# Side Chains at the Interface: A Minibinder for Aspartate 1-Decarboxylase

Let's begin with a tryptophan. It sits on a strand of our target, aspartate 1-decarboxylase, in a hydrophobic patch bordered by lysine, arginine and histidine side chains. Facing it is a helical minibinder of 94 residues.

The target sequence: MLRKLLKSKLHRATLTGAELHYEGSLGVDEDLLKAAGLQPNEAVHVWNVNNGSRLQTYVVPAPAGSGAVCLYGSVARKGQAGDVVIIAAFGWMDEEEARVHRPQVVLLGEGNQVKAVR

The starting binder: GAEEENEARMRAIYRGLKENPEIQKELLELNELMMAEAVSLEEFQEKIQPILEKFKAKAPEVRALWPSYKEFRKGLIEMMFELRLGVSPWFEDN

The two are predicted to dock like this:
Amino acid sequence: MLRKLLKSKLHRATLTGAELHYEGSLGVDEDLLKAAGLQPNEAVHVWNVNNGSRLQTYVVPAPAGSGAVCLYGSVARKGQAGDVVIIAAFGWMDEEEARVHRPQVVLLGEGNQVKAVR
Amino acid sequence: GAEEENEARMRAIYRGLKENPEIQKELLELNELMMAEAVSLEEFQEKIQPILEKFKAKAPEVRALWPSYKEFRKGLIEMMFELRLGVSPWFEDN
Repeated sequence: MLRKLLKSKLHRATLTGAELHYEGSLGVDEDLLKAAGLQPNEAVHVWNVNNGSRLQTYVVPAPAGSGAVCLYGSVARKGQAGDVVIIAAFGWMDEEEARVHRPQVVLLGEGNQVKAVR
Repeated sequence: GAEEENEARMRAIYRGLKENPEIQKELLELNELMMAEAVSLEEFQEKIQPILEKFKAKAPEVRALWPSYKEFRKGLIEMMFELRLGVSPWFEDN
């Protein structure tokens, strides 16, 4: 039996931009993707703490070290630069994997720097 | 510092909701409506307002920790998402 579990989360990322005239995606500093174990094109949920909105999209890499977290395309209507978001990824796991699984929580601070990984 | 203050504020929200389970239930039910796309973002803003006021009335000491109503509201929305996930840096039992 496969179970869908929270795989990882980027907690309290600050949006650095919202650009309507691109294909829908979430641009994320490559260092943050690596810290959260996210691959390019992996599906994520984005939950906006400022306004309560939610969206689903996929991640694309932004320059490493940039601190970038940017909404592209139609999803850009769901936020603006300065909004705080939770970015959550889920995965399907078998019973053995699920039993020992611990979600990876990446806590972000000022400038989207990694403060802790739990 | 600022990180420690935010942690204390968020943990206070968690504790306040735990002590007021009807308010916690209302907040989670609203989150489920948003997940199901049964309410618009505008309707969310209208529906969360009475929950905020009820929580403020029941836990004024929690509201007092936050520098503004706007920031308190953001903290409650963050907790709404975190409670749905069941995993949060703000849960004392985890």

That tryptophan is the target's W47, and the binder's fifth helix lies against it. In each trial we compare one substitution with the parent sequence, meaning the best design so far. All structures and effects here come from comparing computed models, and none is measured.

## Trial 1: E78A

We start in helix 5 with E78A, which is expected to reduce affinity greatly. The binder's E78 forms a salt bridge with the target's R12, hydrogen-bonds to H11 and rests against R12 and V49. Alanine cannot be placed reliably in the model, but it can make neither polar interaction, which probably explains the loss. We keep the glutamate.

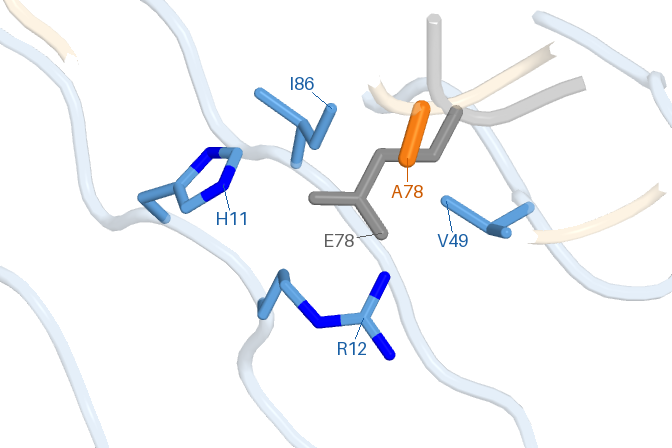
E78A beside the target's H11, R12, V49 and I86, with the old side chain in gray, the new one in orange and target residues in blue. Dashes in these pictures mark polar contacts in a single prediction; the text follows the consensus of the predictions, so the two can differ.

## Trial 2: F81L

One helical turn along, F81L is predicted to bind more weakly. The phenylalanine spreads across the target's W47, N48, V49, G52 and I86. Where leucine would sit is uncertain. It is also hydrophobic, so my inference is that this patch favors the size and flat face of a ring. F81 stays.

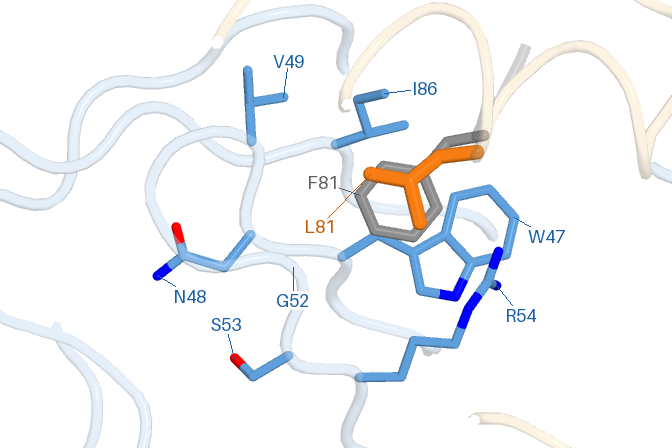
F81L with the target's W47, N48, V49, G52 and I86.

## Trial 3: W90Y

W90Y, in the loop after helix 5, comes out ahead in the prediction. Tryptophan only grazes the target's H11 and R12, whereas tyrosine lies against H11 and hydrogen-bonds to it. Elsewhere, the binder's P89 gains contact with the target's L107, and the binder's R73 loses its hydrogen bond to the target's N50 backbone. The smaller ring with its hydroxyl seems a better partner for histidine, and we carry Y90 forward.

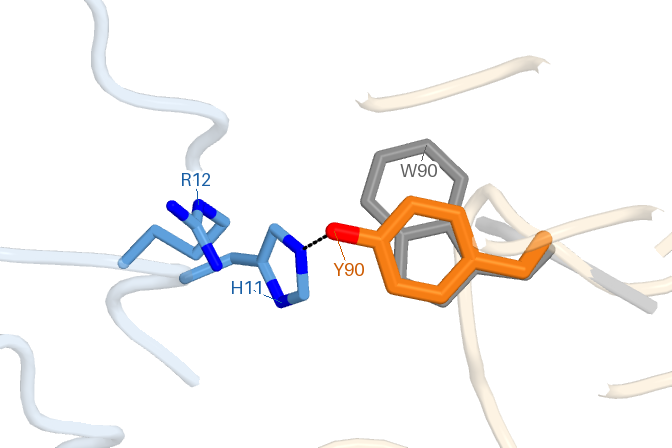
W90Y next to the target's H11 and R12.

## Trial 4: E82M

With E82M, back in helix 5, predicted affinity is lower. Glutamate makes a salt bridge with the target's K9 and touches H11 and I86, while methionine keeps only the H11 contact. Several interactions shift elsewhere too, but the simplest reading is that the lysine favors an acidic partner. The parent sequence retains E82.

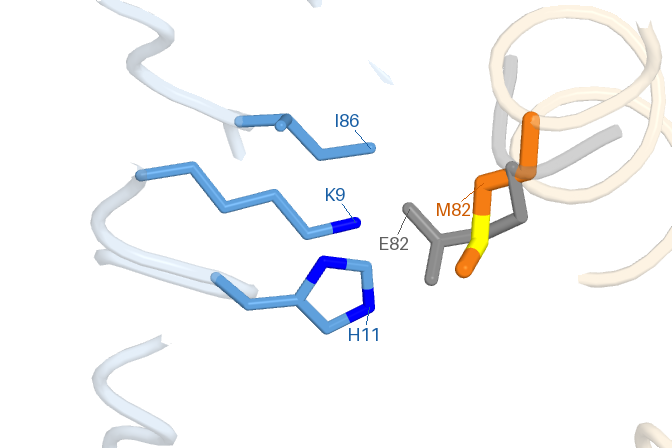
E82M with the target's K9, H11 and I86.

## Trial 5: E3Q

Over in helix 1, E3Q leaves predicted affinity about the same. Both side chains lie against the target's K115, and glutamine replaces the salt bridge with a hydrogen bond. A neutral polar partner apparently serves this lysine about as well as a charged one. With no clear gain, E3 remains.

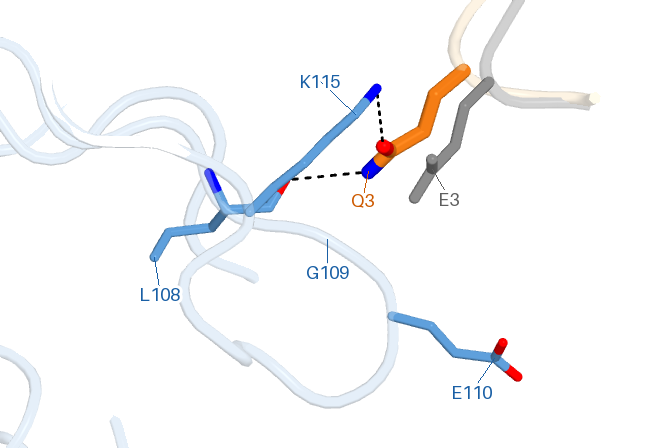
E3Q near the target's L108, G109, E110 and K115.

## Trial 6: E78T

E78T is predicted to impair binding severely. In the current parent sequence, this helix 5 glutamate contacts the target's R12 and V49 and pairs with the arginine's charge. The model offers no trustworthy position for threonine. Taken with alanine, the result suggests that a short, neutral side chain falls short here even with a hydroxyl, so we hold on to E78.

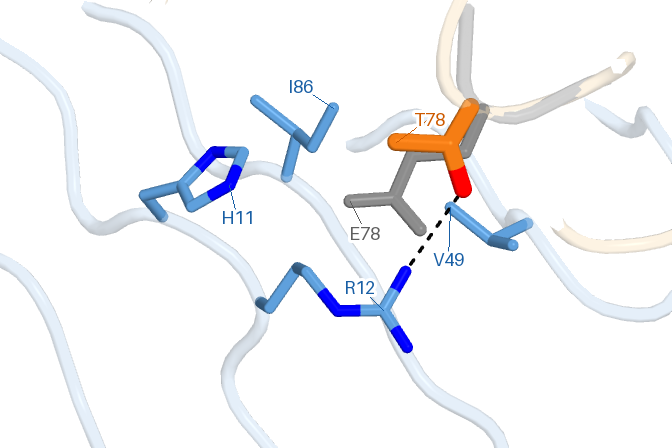
E78T among the target's H11, R12, V49 and I86.

## Trial 7: V87P

V87P, in the loop after helix 5, comes out roughly level in the prediction. Valine touches the target's L6 and P103, and proline touches P103 and V105. Both make a backbone hydrogen bond to the target's K9. This looks like an even trade of nonpolar contacts, and we continue with valine.

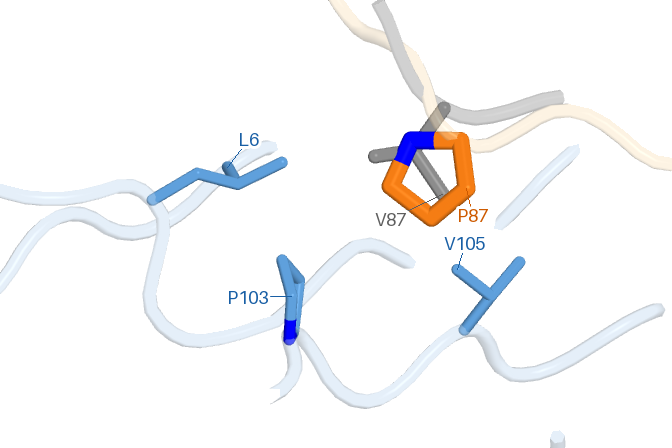
V87P with the target's L6, P103 and V105.

## Trial 8: L41R

In helix 3, L41R comes out behind in the prediction. Leucine sits against the target's G52 and S53, while arginine merely brushes the target's N51, S53 and K78. Lost packing is a likely cause, and bringing a positive charge near that lysine may add to the cost. L41 is kept.

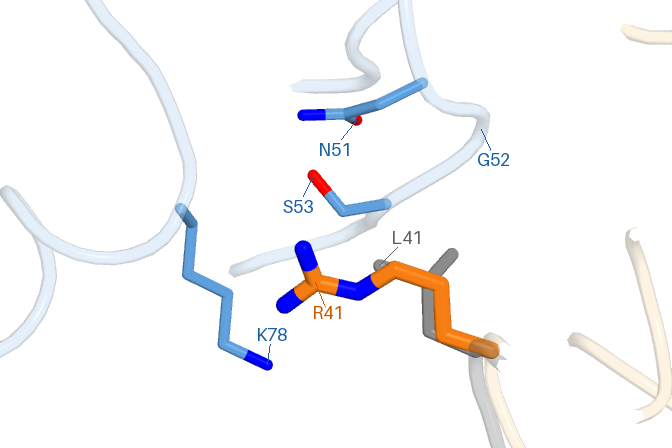
L41R beside the target's N51, G52, S53 and K78.

## Trial 9: R84E

R84E reverses a charge in helix 5 and is expected to enhance affinity. Arginine hardly reaches the target's W47. Glutamate settles against that ring and forms a salt bridge with the target's R54, so an acid plausibly suits this basic neighborhood better. Among other shifts, the binder's F81 gains contact with R54 and loses it with the target's V49. E84 joins the parent sequence.

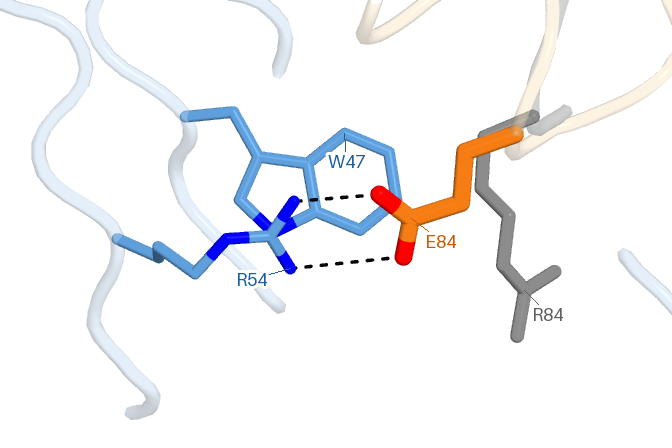
R84E with the target's W47 and R54.

## Trial 10: V87E

The loop substitution V87E is predicted to bind more weakly. Glutamate keeps the backbone hydrogen bond to the target's K9 and the contact with P103, and exchanges L6 for V105. Notice that proline makes the same exchange without a penalty, so the contacts alone don't explain this. Perhaps a charge is unwelcome on that nonpolar surface. Valine stays.

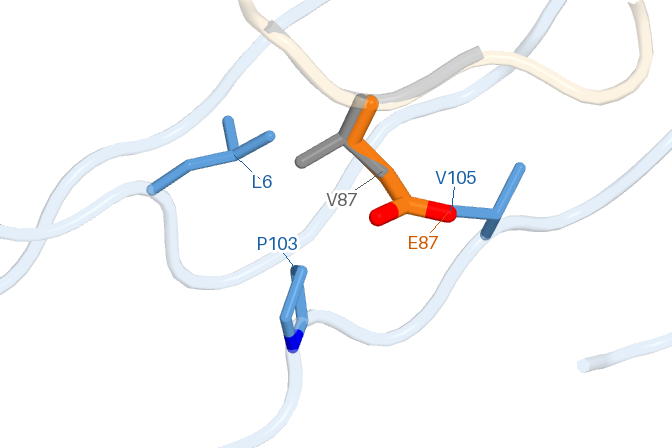
V87E near the target's L6, P103 and V105.

## Trial 11: N6H

With N6H, in helix 1, predicted affinity is higher. Asparagine makes only glancing contact with the target's R12, but histidine both leans on it and hydrogen-bonds to it. An imidazole offers a flat surface and a nitrogen that can accept a hydrogen bond, a combination that may suit arginine well. We adopt H6.

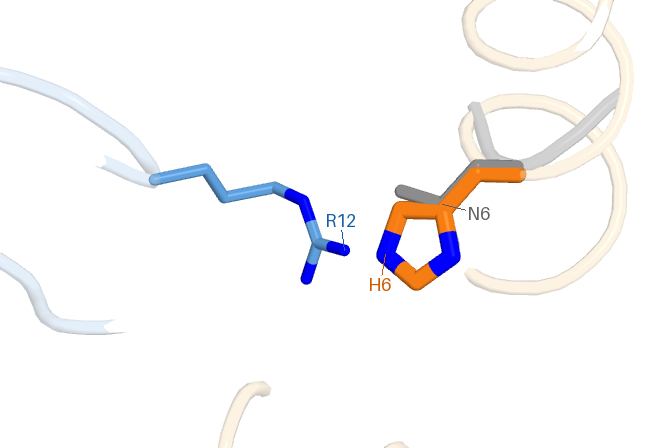
N6H beside the target's R12.

## Trial 12: M35A

M35A, in helix 2, is predicted to bind more tightly. At this stage methionine scarcely meets the target's R54, and the same is true of alanine, so the contacts offer no explanation. Removing a flexible side chain might leave more room for R54 to pair with the binder's E84, but that is speculation. A35 is carried forward.

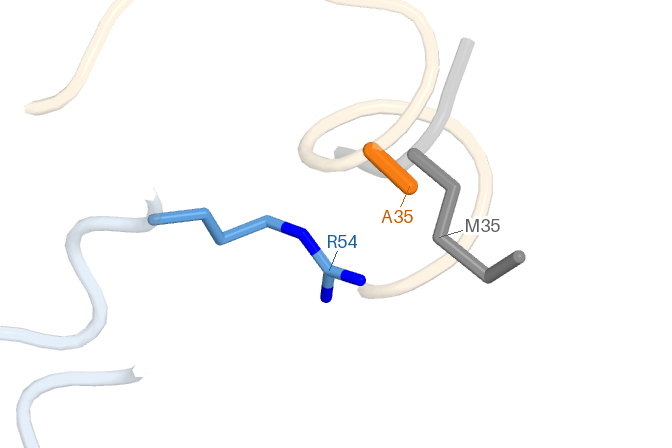
M35A and the target's R54.

## Trial 13: I77M

I77M, in helix 5, is expected to reduce affinity. Isoleucine rests on the target's V49, whereas methionine contacts N51 in the same target loop. The substitution exchanges a hydrophobic partner for a polar one, which is probably a poorer match for a nonpolar side chain. We stay with isoleucine.

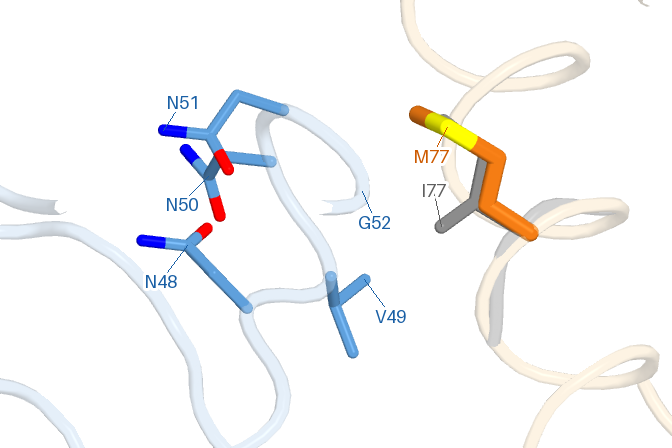
I77M alongside the target's N48, V49, N50, N51 and G52.

## Trial 14: E3T

E3T makes little difference to predicted binding. Threonine gives up glutamate's packing and salt bridge with the target's K115 and forms a hydrogen bond to it instead. As with glutamine, this helix 1 position appears content with a polar contact, charged or not. The parent sequence is unchanged.

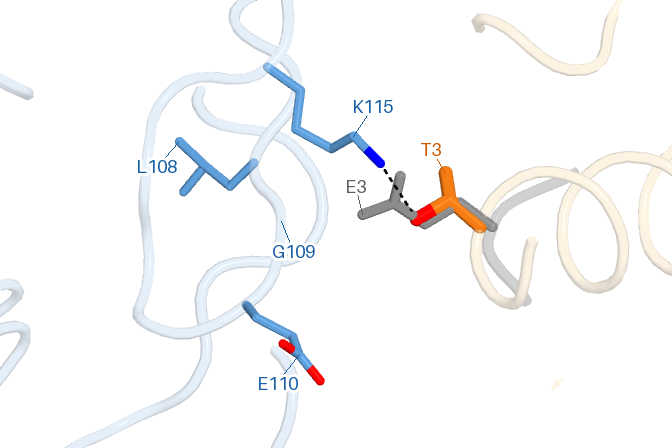
E3T with the target's L108, G109, E110 and K115.

## Trial 15: Y90I

Y90I is predicted to impair binding. Tyrosine packs against the target's H11 and hydrogen-bonds to it, while isoleucine finds no lasting partner. Its neighbor in the binder's loop, P89, also loses H11. New polar contacts appear elsewhere, including one from the binder's E78 to H11, but they apparently don't compensate. Y90 remains.

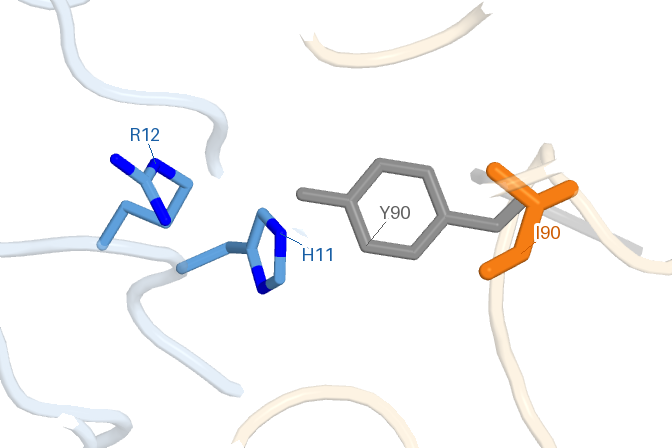
Y90I near the target's H11 and R12.

## Trial 16: H6N

H6N restores the starting residue in helix 1 and comes out behind in the prediction. The hydrogen bond and packing with the target's R12 dwindle to a faint touch, and the binder's F81 loses contact with the target's I86. This supports the value of histidine, now with A35 present, and we keep H6.

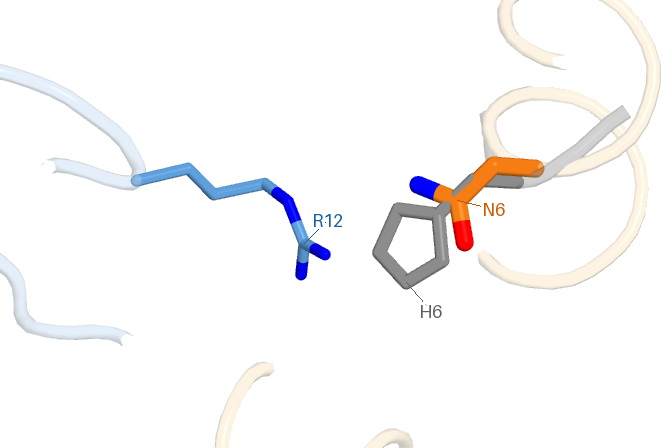
H6N next to the target's R12.

## Trial 17: S88F

With S88F, in the loop after helix 5, predicted affinity is much lower. Serine only skims the target's K9, and phenylalanine makes no stable contact. Although the binder's L85 picks up the target's F90, helix 3 loses its hold: L41 leaves the target's G52 and S53, and Q45 no longer bonds to the target's N51 backbone. The bulky ring may shift how the whole binder sits. Serine stays.

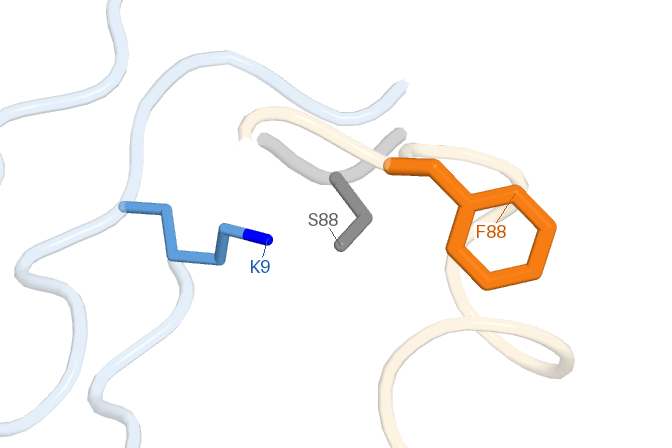
S88F beside the target's K9.

## N6H/M35A/R84E/W90Y

The best design in this series carries N6H/M35A/R84E/W90Y. It is predicted to bind far more tightly than the start, and its interface is modelled with confidence.

Its sequence: GAEEEHEARMRAIYRGLKENPEIQKELLELNELMAAEAVSLEEFQEKIQPILEKFKAKAPEVRALWPSYKEFRKGLIEMMFELELGVSPYFEDN

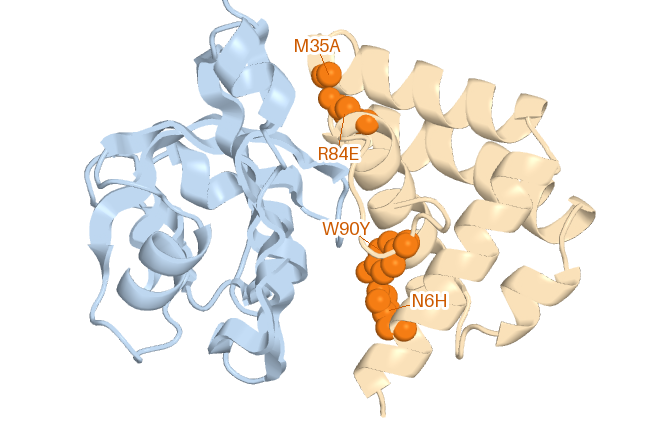
The whole complex, with the target in pale blue, the binder in pale orange and the side chains of N6H/M35A/R84E/W90Y as orange spheres.

So what does this target want from a binder? The predictions favor a hydrophobic center on helix 5, with aromatic F81 over the target's W47 patch and branched I77 on its V49. The binder's L85 also contacts W47, though no trial varies it. Around that center they favor acids facing the target's basic residues: E78 with R12 above all, then E82 with K9 and E84 with R54.

Farther out, they favor rings that can both pack and hydrogen-bond, namely H6 on the target's R12 and Y90 on its H11. On the binder they also prefer leucine at 41, a compact nonpolar residue at 87, and small side chains at 35 and 88, while position 3 tolerates each polar residue tried.

The predictions argue against removing the acids at 78 and 82, replacing the rings at 81 and 90 with aliphatic side chains, and placing arginine at 41, methionine at 77 or glutamate at 87. They also strongly disfavor phenylalanine at 88, where a side chain that hardly touches the target still seems to have little room to grow.